Interviewer: The target is a helix-hairpin-helix domain-containing protein from Actinomycetota.

Target sequence: MKKPKKSNQDLDISQAELDRYESLDREWREYGISAPARRALVDAKLYKVSDLRKISQSDLEDLHGMGKSAVARLKVLMNAKKIKFLP

Starting binder: NIIRFYRKIEKIAKNKSAKEAKEAFTIILIELMKSGDEDDELENLYDNFIIKLDEFLGSGDKTEETEEEFREAIEPFIKELKYYIAKKEKKQ

Modelled complex:
Amino acid sequence: MKKPKKSNQDLDISQAELDRYESLDREWREYGISAPARRALVDAKLYKVSDLRKISQSDLEDLHGMGKSAVARLKVLMNAKKIKFLP
Amino acid sequence: NIIRFYRKIEKIAKNKSAKEAKEAFTIILIELMKSGDEDDELENLYDNFIIKLDEFLGSGDKTEETEEEFREAIEPFIKELKYYIAKKEKKQ
Repeated sequence: MKKPKKSNQDLDISQAELDRYESLDREWREYGISAPARRALVDAKLYKVSDLRKISQSDLEDLHGMGKSAVARLKVLMNAKKIKFLP
Repeated sequence: NIIRFYRKIEKIAKNKSAKEAKEAFTIILIELMKSGDEDDELENLYDNFIIKLDEFLGSGDKTEETEEEFREAIEPFIKELKYYIAKKEKKQ
């Protein structure tokens, strides 16, 4: 008898991966950044507003899950903290 | 919650120059983002506002906007917010 299909891994992020994102995305959660955008930021190793100086605006906009609203919210935060994207 | 933020936004738009308003809006928008949003309609409303202001708040070296350009950028959203607040106050 075959084991049940492991569909959870094909369709969802594992619990270990969810726990990892939650341990790294706290600052983004505090600023109300959407879950898809938070995952994109963490995958790009961007964990706080000051880290946005490590990426260009065009590269940020190209991240999977990074919507126009999320980019605009990030820019408001950057303006308040005087952070600039890479040229 | 949002009525309080709207009244701050409206007061700033009426009483401050474009230069002063940019700085004040940044502070208020951060407060709004941190407070969370319990109303999807309202979240869409202020997200549209933030997107329009991004063109104005210096996302890419906006150096020569006039007072007129600032007013044209924000006026439609101030009207939308005013309409939304009026609806909420009449249904209370």

Designer: All structures and effects on binding here are computed estimates, untested by experiment.

Interviewer: In the binder, would valine in place of Ile30, glutamate in place of Lys34 and threonine in place of Asp47 tighten or loosen the grip on the target?

Designer: Loosen it, by prediction. Ile30 and Lys34, in helix 2, rest against the target's Tyr31, while Asp47, in helix 3, forms a salt bridge with its Arg73. The candidate has no reliable pose, but a smaller hydrophobic side chain and a lost charge pair could both cost something.

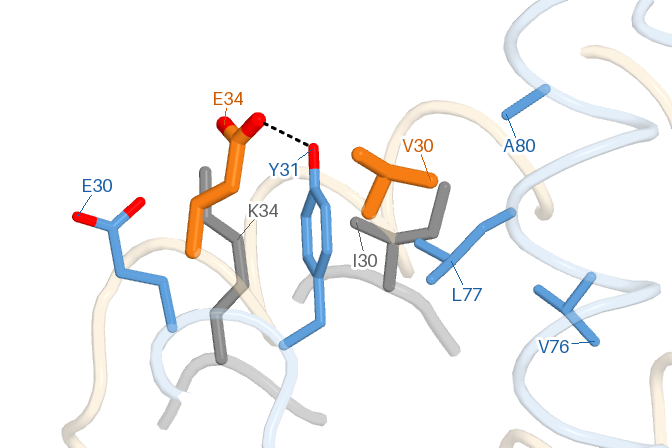
Valine at 30 and glutamate at 34 near the target's Glu30 and Tyr31, with old side chains gray, new ones orange and target residues blue. Throughout, dashed lines are the polar contacts of just the one model drawn; only those that persist from model to model count as bonds in the text.

Interviewer: Do tyrosine in place of Met33, arginine in place of Lys34 and valine in place of Ile51 improve binding?

Designer: No, predicted binding is worse, and the placement is uncertain. Flexible Met33 fits against the target's Arg73 and Leu77, where a rigid ring may not. Valine could also fall short of the target's Lys68, which Ile51 touches.

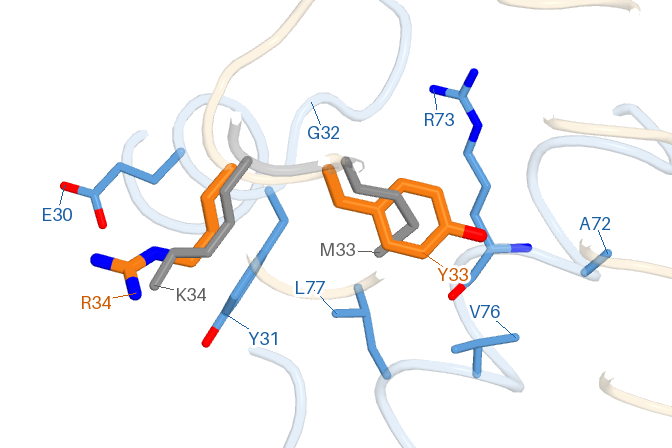
Tyrosine at 33 and arginine at 34 near the target's Tyr31, Arg73 and Leu77.

Interviewer: Do glutamate in place of Asp54, asparagine in place of Leu57 and valine in place of Lys88 tend to improve or spoil binding?

Designer: They tend to improve it in the model, making this the best design so far. Glu54 keeps the salt bridge to the target's Lys75, perhaps more comfortably with its extra carbon. Asn57 and Val88 make no lasting contact. Ile30 and Ile50 gain the target's Val76, while Ile50 leaves its Arg73 and Asp47 loses a hydrogen bond to its Ser69. No single mutation can be credited.

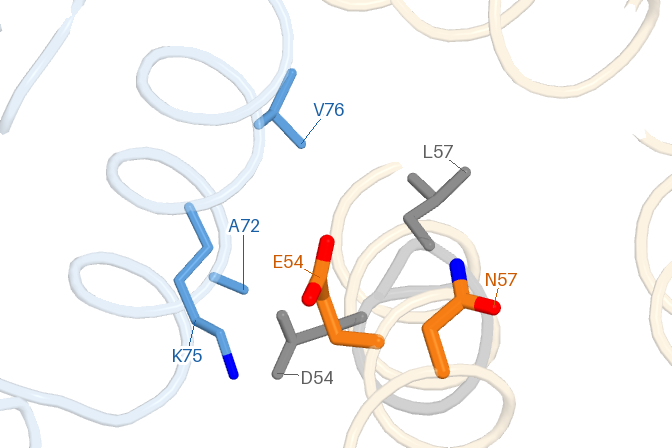
Glutamate at 54 and asparagine at 57, with the target's Ala72, Lys75 and Val76.

Interviewer: Building on that, would arginine in place of Glu43, lysine in place of Glu65 and isoleucine in place of Phe70 tighten or loosen the grip?

Designer: Loosen it, the model suggests, with no dependable pose. Glu43 pairs with the target's Arg73, so arginine could turn attraction into repulsion. The other two lie off the interface, though replacing Phe70 might disturb the binder's fold.

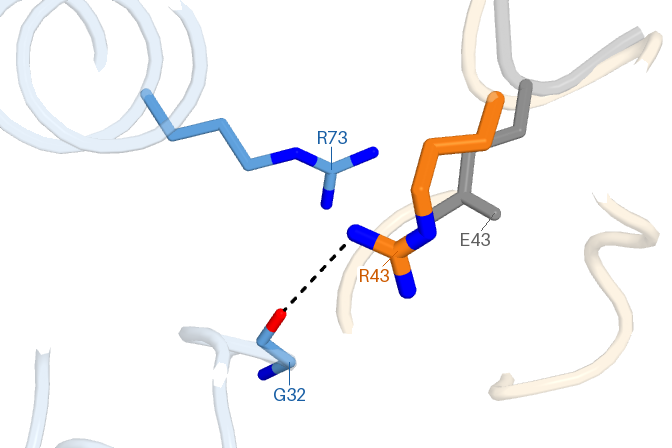
Arginine at 43 near the target's Gly32 and Arg73.

Interviewer: Is binding improved by arginine in place of Met33, leucine in place of Ile51 and tyrosine in place of Glu55?

Designer: No, it is predicted to be much worse. Positions 51 and 55 border the target's Lys68, while arginine at 33 would bring positive charge beside its Arg73 and Leu77. That mismatch is an inference, since the docking is unresolved.

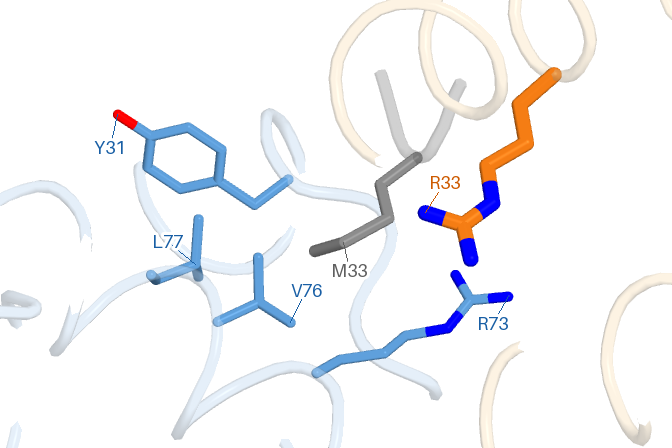
Arginine at 33, overlaid on the earlier pose, with the target's Arg73 and Leu77.

Interviewer: Do tyrosine in place of Ile30, alanine in place of Met33 and aspartate in place of Glu43 help or hurt?

Designer: They hurt badly in the prediction, leaving no convincing pose. Ile30 and Met33 cover the target's hydrophobic patch around Leu77. Tyrosine may crowd it, alanine may leave a gap, and aspartate has less reach toward the target's Arg73.

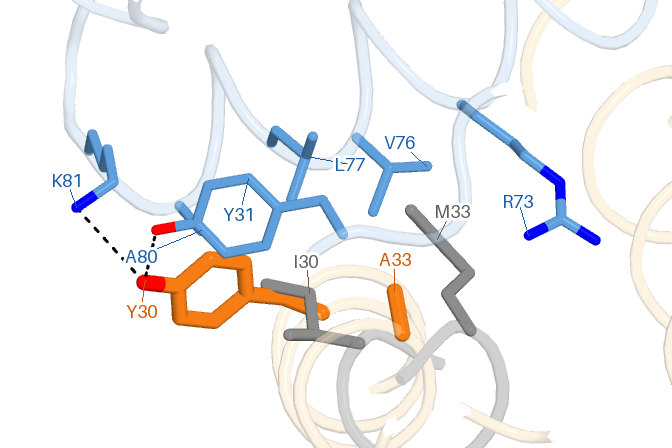
Tyrosine at 30 and alanine at 33 near the target's Tyr31, Val76 and Leu77.

Interviewer: Would glutamine in place of Lys34, valine in place of Ile50 and leucine in place of Glu55 tighten or loosen the hold?

Designer: Loosen it, as modelled, with the arrangement unclear. Ile50 sits against the target's Ala72 and Val76, small side chains that valine may struggle to reach. Changing Lys34, beside the target's Tyr31, could also contribute.

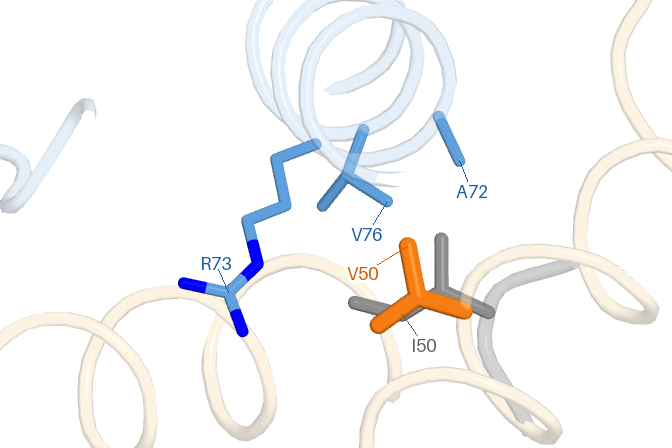
Valine at 50 with the target's Ala72, Arg73 and Val76.

Interviewer: Do isoleucine in place of Leu29, arginine in place of Lys34 and arginine in place of Glu43 improve binding?

Designer: No, computed binding is far worse, and no pose is trustworthy. Leu29 only grazes the target's Val76. Arginine at 43 again faces the target's Arg73, though both arginines have appeared only alongside other mutations, so blame is uncertain.

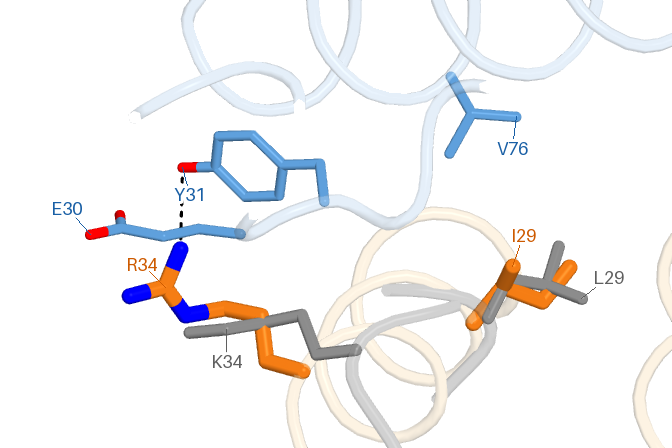
Arginine at 34 and isoleucine at 29 near the target's Glu30, Tyr31 and Val76.

Interviewer: Do valine in place of Asn57, glutamate in place of Gly58 and threonine in place of Asp61 tend to improve or spoil binding?

Designer: They improve predicted binding greatly, giving the best design so far. None of the old residues holds the target. Now Glu58 joins Glu54 in pairing with the target's Lys75, Val57 brushes its Asn79, and Thr61 stays clear. Replacing glycine may also steady helix 3. Leu29 and Met33 gain the target's Val76, and Asp47 regains its hydrogen bond. Ile30 loses the target's Val76 and Leu77, and Tyr46 a hydrogen bond to its Arg73. The added salt bridge is a plausible cause, but it is not isolated.

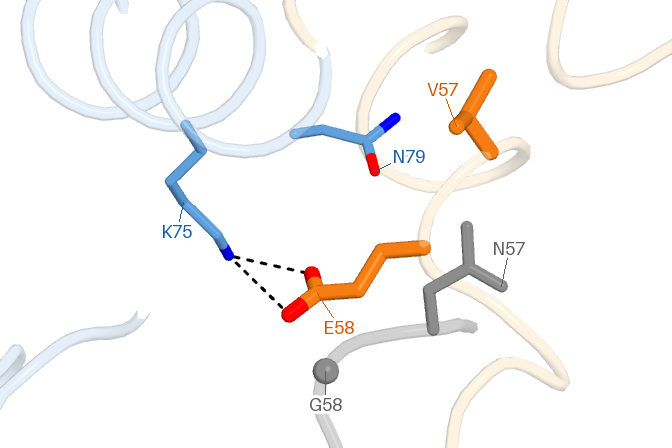
Glutamate at 58 and valine at 57 near the target's Lys75 and Asn79, with the old binder overlaid on the new pose.

Interviewer: From there, would valine in place of Thr26, leucine in place of Met33 and alanine in place of Ile50 tighten or loosen the grip?

Designer: Loosen it sharply, by prediction, with no settled pose. Thr26 meets the target's Asn79 and Ala80. Met33 now touches the target's Tyr31, Arg73, Val76 and Leu77, a fit that branched leucine may not reproduce. Alanine would remove most of Ile50's surface against that arginine.

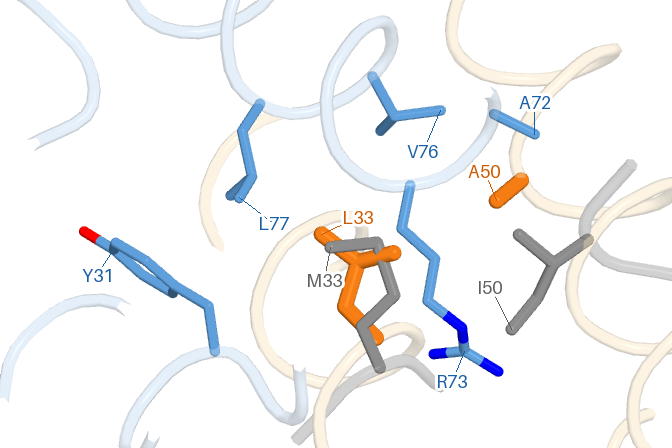
Leucine at 33 and alanine at 50 near the target's Arg73, Val76 and Leu77.

Interviewer: Does binding improve with aspartate in place of Ser17, threonine in place of Ile50 and leucine in place of Ile74?

Designer: No, it is expected to be much worse, and the binder's position is unclear. Of these residues only Ile50 contacts the target, at Arg73. Smaller, polar threonine may cover that side chain's hydrocarbon stem poorly.

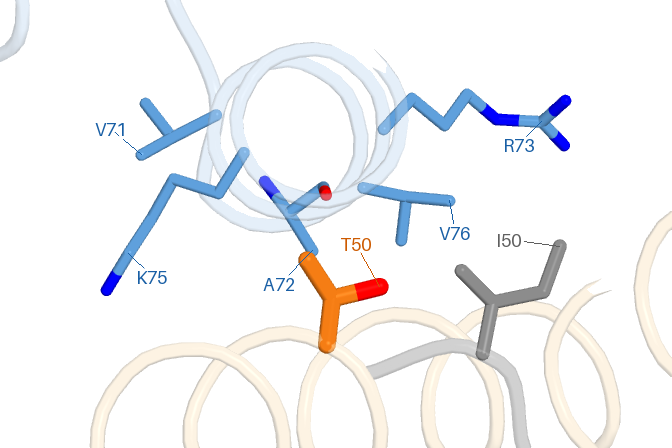
Threonine at 50, overlaid on the earlier pose, with the target's Ala72, Arg73 and Val76.

Interviewer: Do valine in place of Ile30, histidine in place of Glu54 and aspartate in place of Glu58 help or spoil binding?

Designer: They spoil it considerably in the model. Glu54 lies across the target's Ala72, Lys75 and Val76. Histidine keeps only the lysine, with a hydrogen bond replacing the salt bridge. Asp58 still pairs with that lysine, and Val30 touches the target's Tyr31 and Leu77, but Ile51 leaves its Ser69. The reduced contact at 54 is a plausible cost.

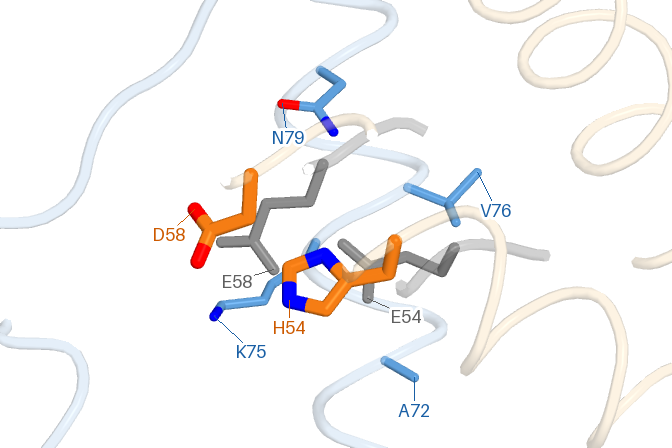
Histidine at 54 and aspartate at 58 near the target's Ala72, Lys75 and Val76.

Interviewer: Would asparagine in place of Asp47, tyrosine in place of Glu54 and aspartate in place of Glu58 tighten or loosen the grip?

Designer: Loosen it greatly, as computed. Asn47 hydrogen-bonds to the target's Ser69 and Arg73 but cannot form a salt bridge. Tyr54 leans on the target's Lys75 and Val76, and Asp58 loses contact, leaving that lysine unpaired. Lys34's salt bridge to the target's Glu30 also goes, as does Ile51's contact with its Lys68. Neutral contacts seem poor substitutes for these charge pairs.

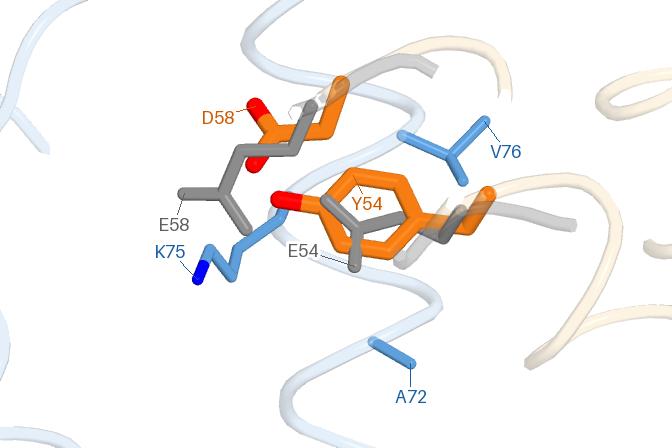
Tyrosine at 54 and aspartate at 58 with the target's Lys75 and Val76.

Interviewer: Do isoleucine in place of Thr26, aspartate in place of Met33 and aspartate in place of Glu43 improve binding?

Designer: No, predicted binding is far worse, with no credible pose. Glu43 has no stable target contact by now. I suspect Asp33, which would press a short, charged side chain against the target's hydrophobic Val76 and Leu77.

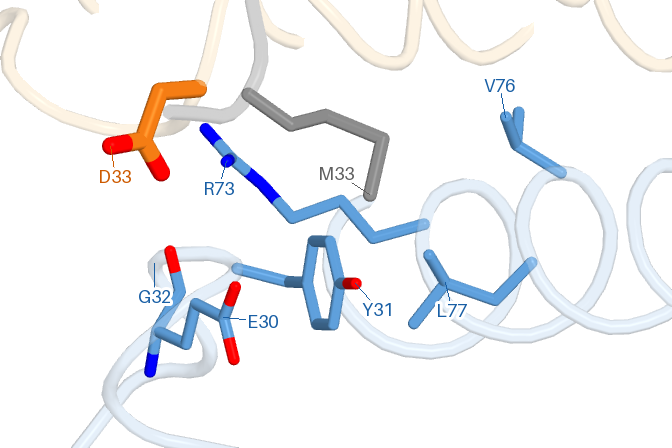
Aspartate at 33, overlaid on the earlier pose, with the target's Tyr31, Arg73, Val76 and Leu77.

Interviewer: Do valine in place of Thr26, aspartate in place of Glu54 and lysine in place of Ala86 tend to improve or spoil binding?

Designer: They spoil it markedly in the prediction, and the pose is unreliable. Valine cannot make Thr26's hydrogen bond to the target's Asn79, aspartate may span less of the target than Glu54, and Ala86 lies outside the interface. This candidate cannot separate their effects.

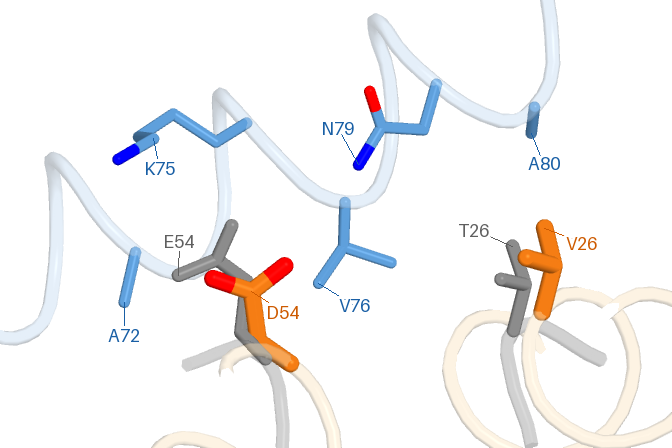
Aspartate at 54 and valine at 26 near the target's Lys75, Asn79 and Ala80.

Interviewer: Would isoleucine in place of Ala18, valine in place of Ile30 and alanine in place of Arg71 tighten or loosen the hold?

Designer: Loosen it a great deal, as modelled, with no clear placement. Only Ile30 touches the target, at Tyr31. Valine kept that contact in an earlier candidate, so the contacts don't explain this result well.

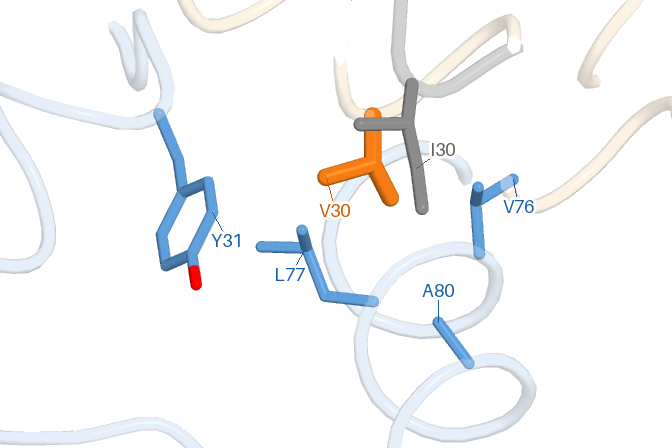
Valine at 30 with the target's Tyr31, Val76 and Leu77.

Interviewer: Is binding improved by lysine in place of Met33, alanine in place of Val57 and phenylalanine in place of Glu58?

Designer: No, it is predicted to be much worse, with the docking in doubt. Lysine resembles methionine in shape but would put positive charge beside the target's Arg73. Phenylalanine cannot keep Glu58's salt bridge to its Lys75.

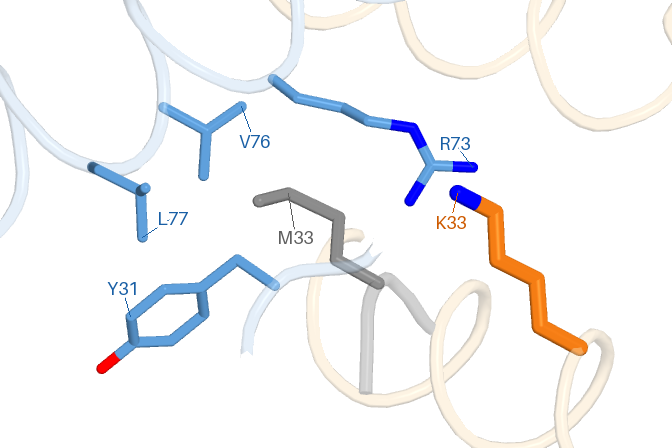
Lysine at 33, overlaid on the earlier pose, with the target's Arg73, Val76 and Leu77.

Interviewer: Do tryptophan in place of Lys34, threonine in place of Asp47 and isoleucine in place of Glu54 help or hurt?

Designer: They hurt predicted binding severely, and no firm pose emerges. The old residues form salt bridges with the target's Glu30, Arg73 and Lys75, respectively. All three replacements are uncharged, and added hydrophobic surface apparently does not compensate.

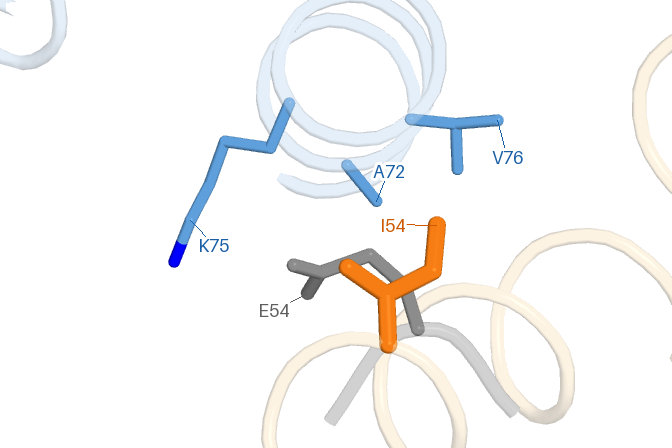
Isoleucine at 54, overlaid on the earlier pose, with the target's Ala72, Lys75 and Val76.

Interviewer: Would valine in place of Ile12, valine in place of Thr26 and alanine in place of Glu55 tighten or loosen the grip?

Designer: Tighten it, by prediction, so these mutations are kept. Val26, similar in shape to threonine, gives up the hydrogen bond and nestles against the target's Asn79 and Ala80. Positions 12 and 55 make no lasting target contact before or after. The credit is unclear, but that bond seems dispensable, and the earlier Val26 candidates probably suffered from their accompanying mutations.

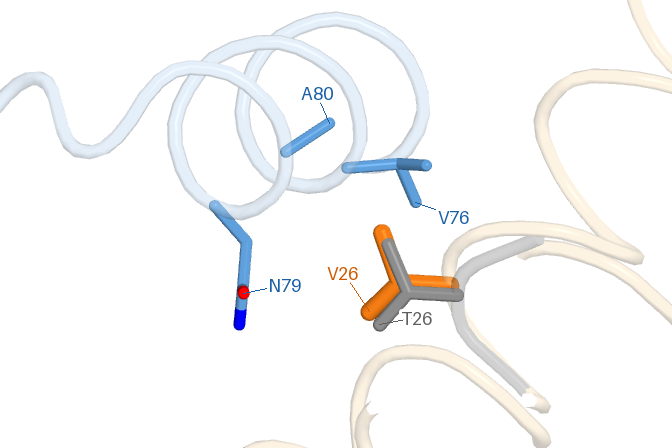
Valine at 26 with the target's Val76, Asn79 and Ala80.

Interviewer: Which design is best overall?

Designer: That last candidate, which has a confidently modelled interface and is predicted to bind far better than the start. It carries Val12, Val26, Glu54, Ala55, Val57, Glu58, Thr61 and Val88.

Final sequence: NIIRFYRKIEKVAKNKSAKEAKEAFVIILIELMKSGDEDDELENLYDNFIIKLEAFVESGTKTEETEEEFREAIEPFIKELKYYIAKVEKKQ

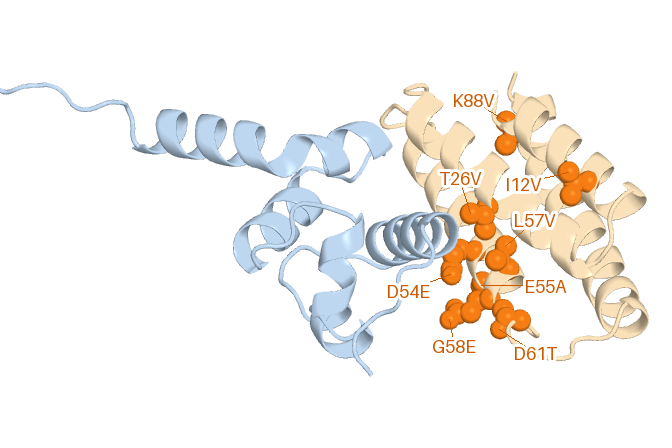
The final complex, target pale blue and binder pale orange, with side chains that differ from the start as orange spheres.

Interviewer: What does this target want from a binder?

Designer: The predictions favor a hydrophobic center flanked by matched charges. In helix 2, Val26, Leu29, Ile30 and Met33 together cover the target's Tyr31, Val76, Leu77 and Ala80. In helix 3, Ile50 lies against the target's Arg73, and Ile51 against its Lys68 and Ser69.

Around them, Lys34 pairs with the target's Glu30, Asp47 and the loop residue Glu38 with its Arg73, and Glu58 with its Lys75. Glutamate is also favored at 54, where it lies across the target's Ala72, Lys75 and Val76, although the final model shows no salt bridge there.

Since mutations come in groups, the cautions are inferences. The predictions favor keeping flexible methionine at 33 and isoleucine at 30, and avoiding smaller side chains at 50, positive charge facing the target's Arg73, and shortened or neutralized acids at 54 and 58 or a neutral residue at 47.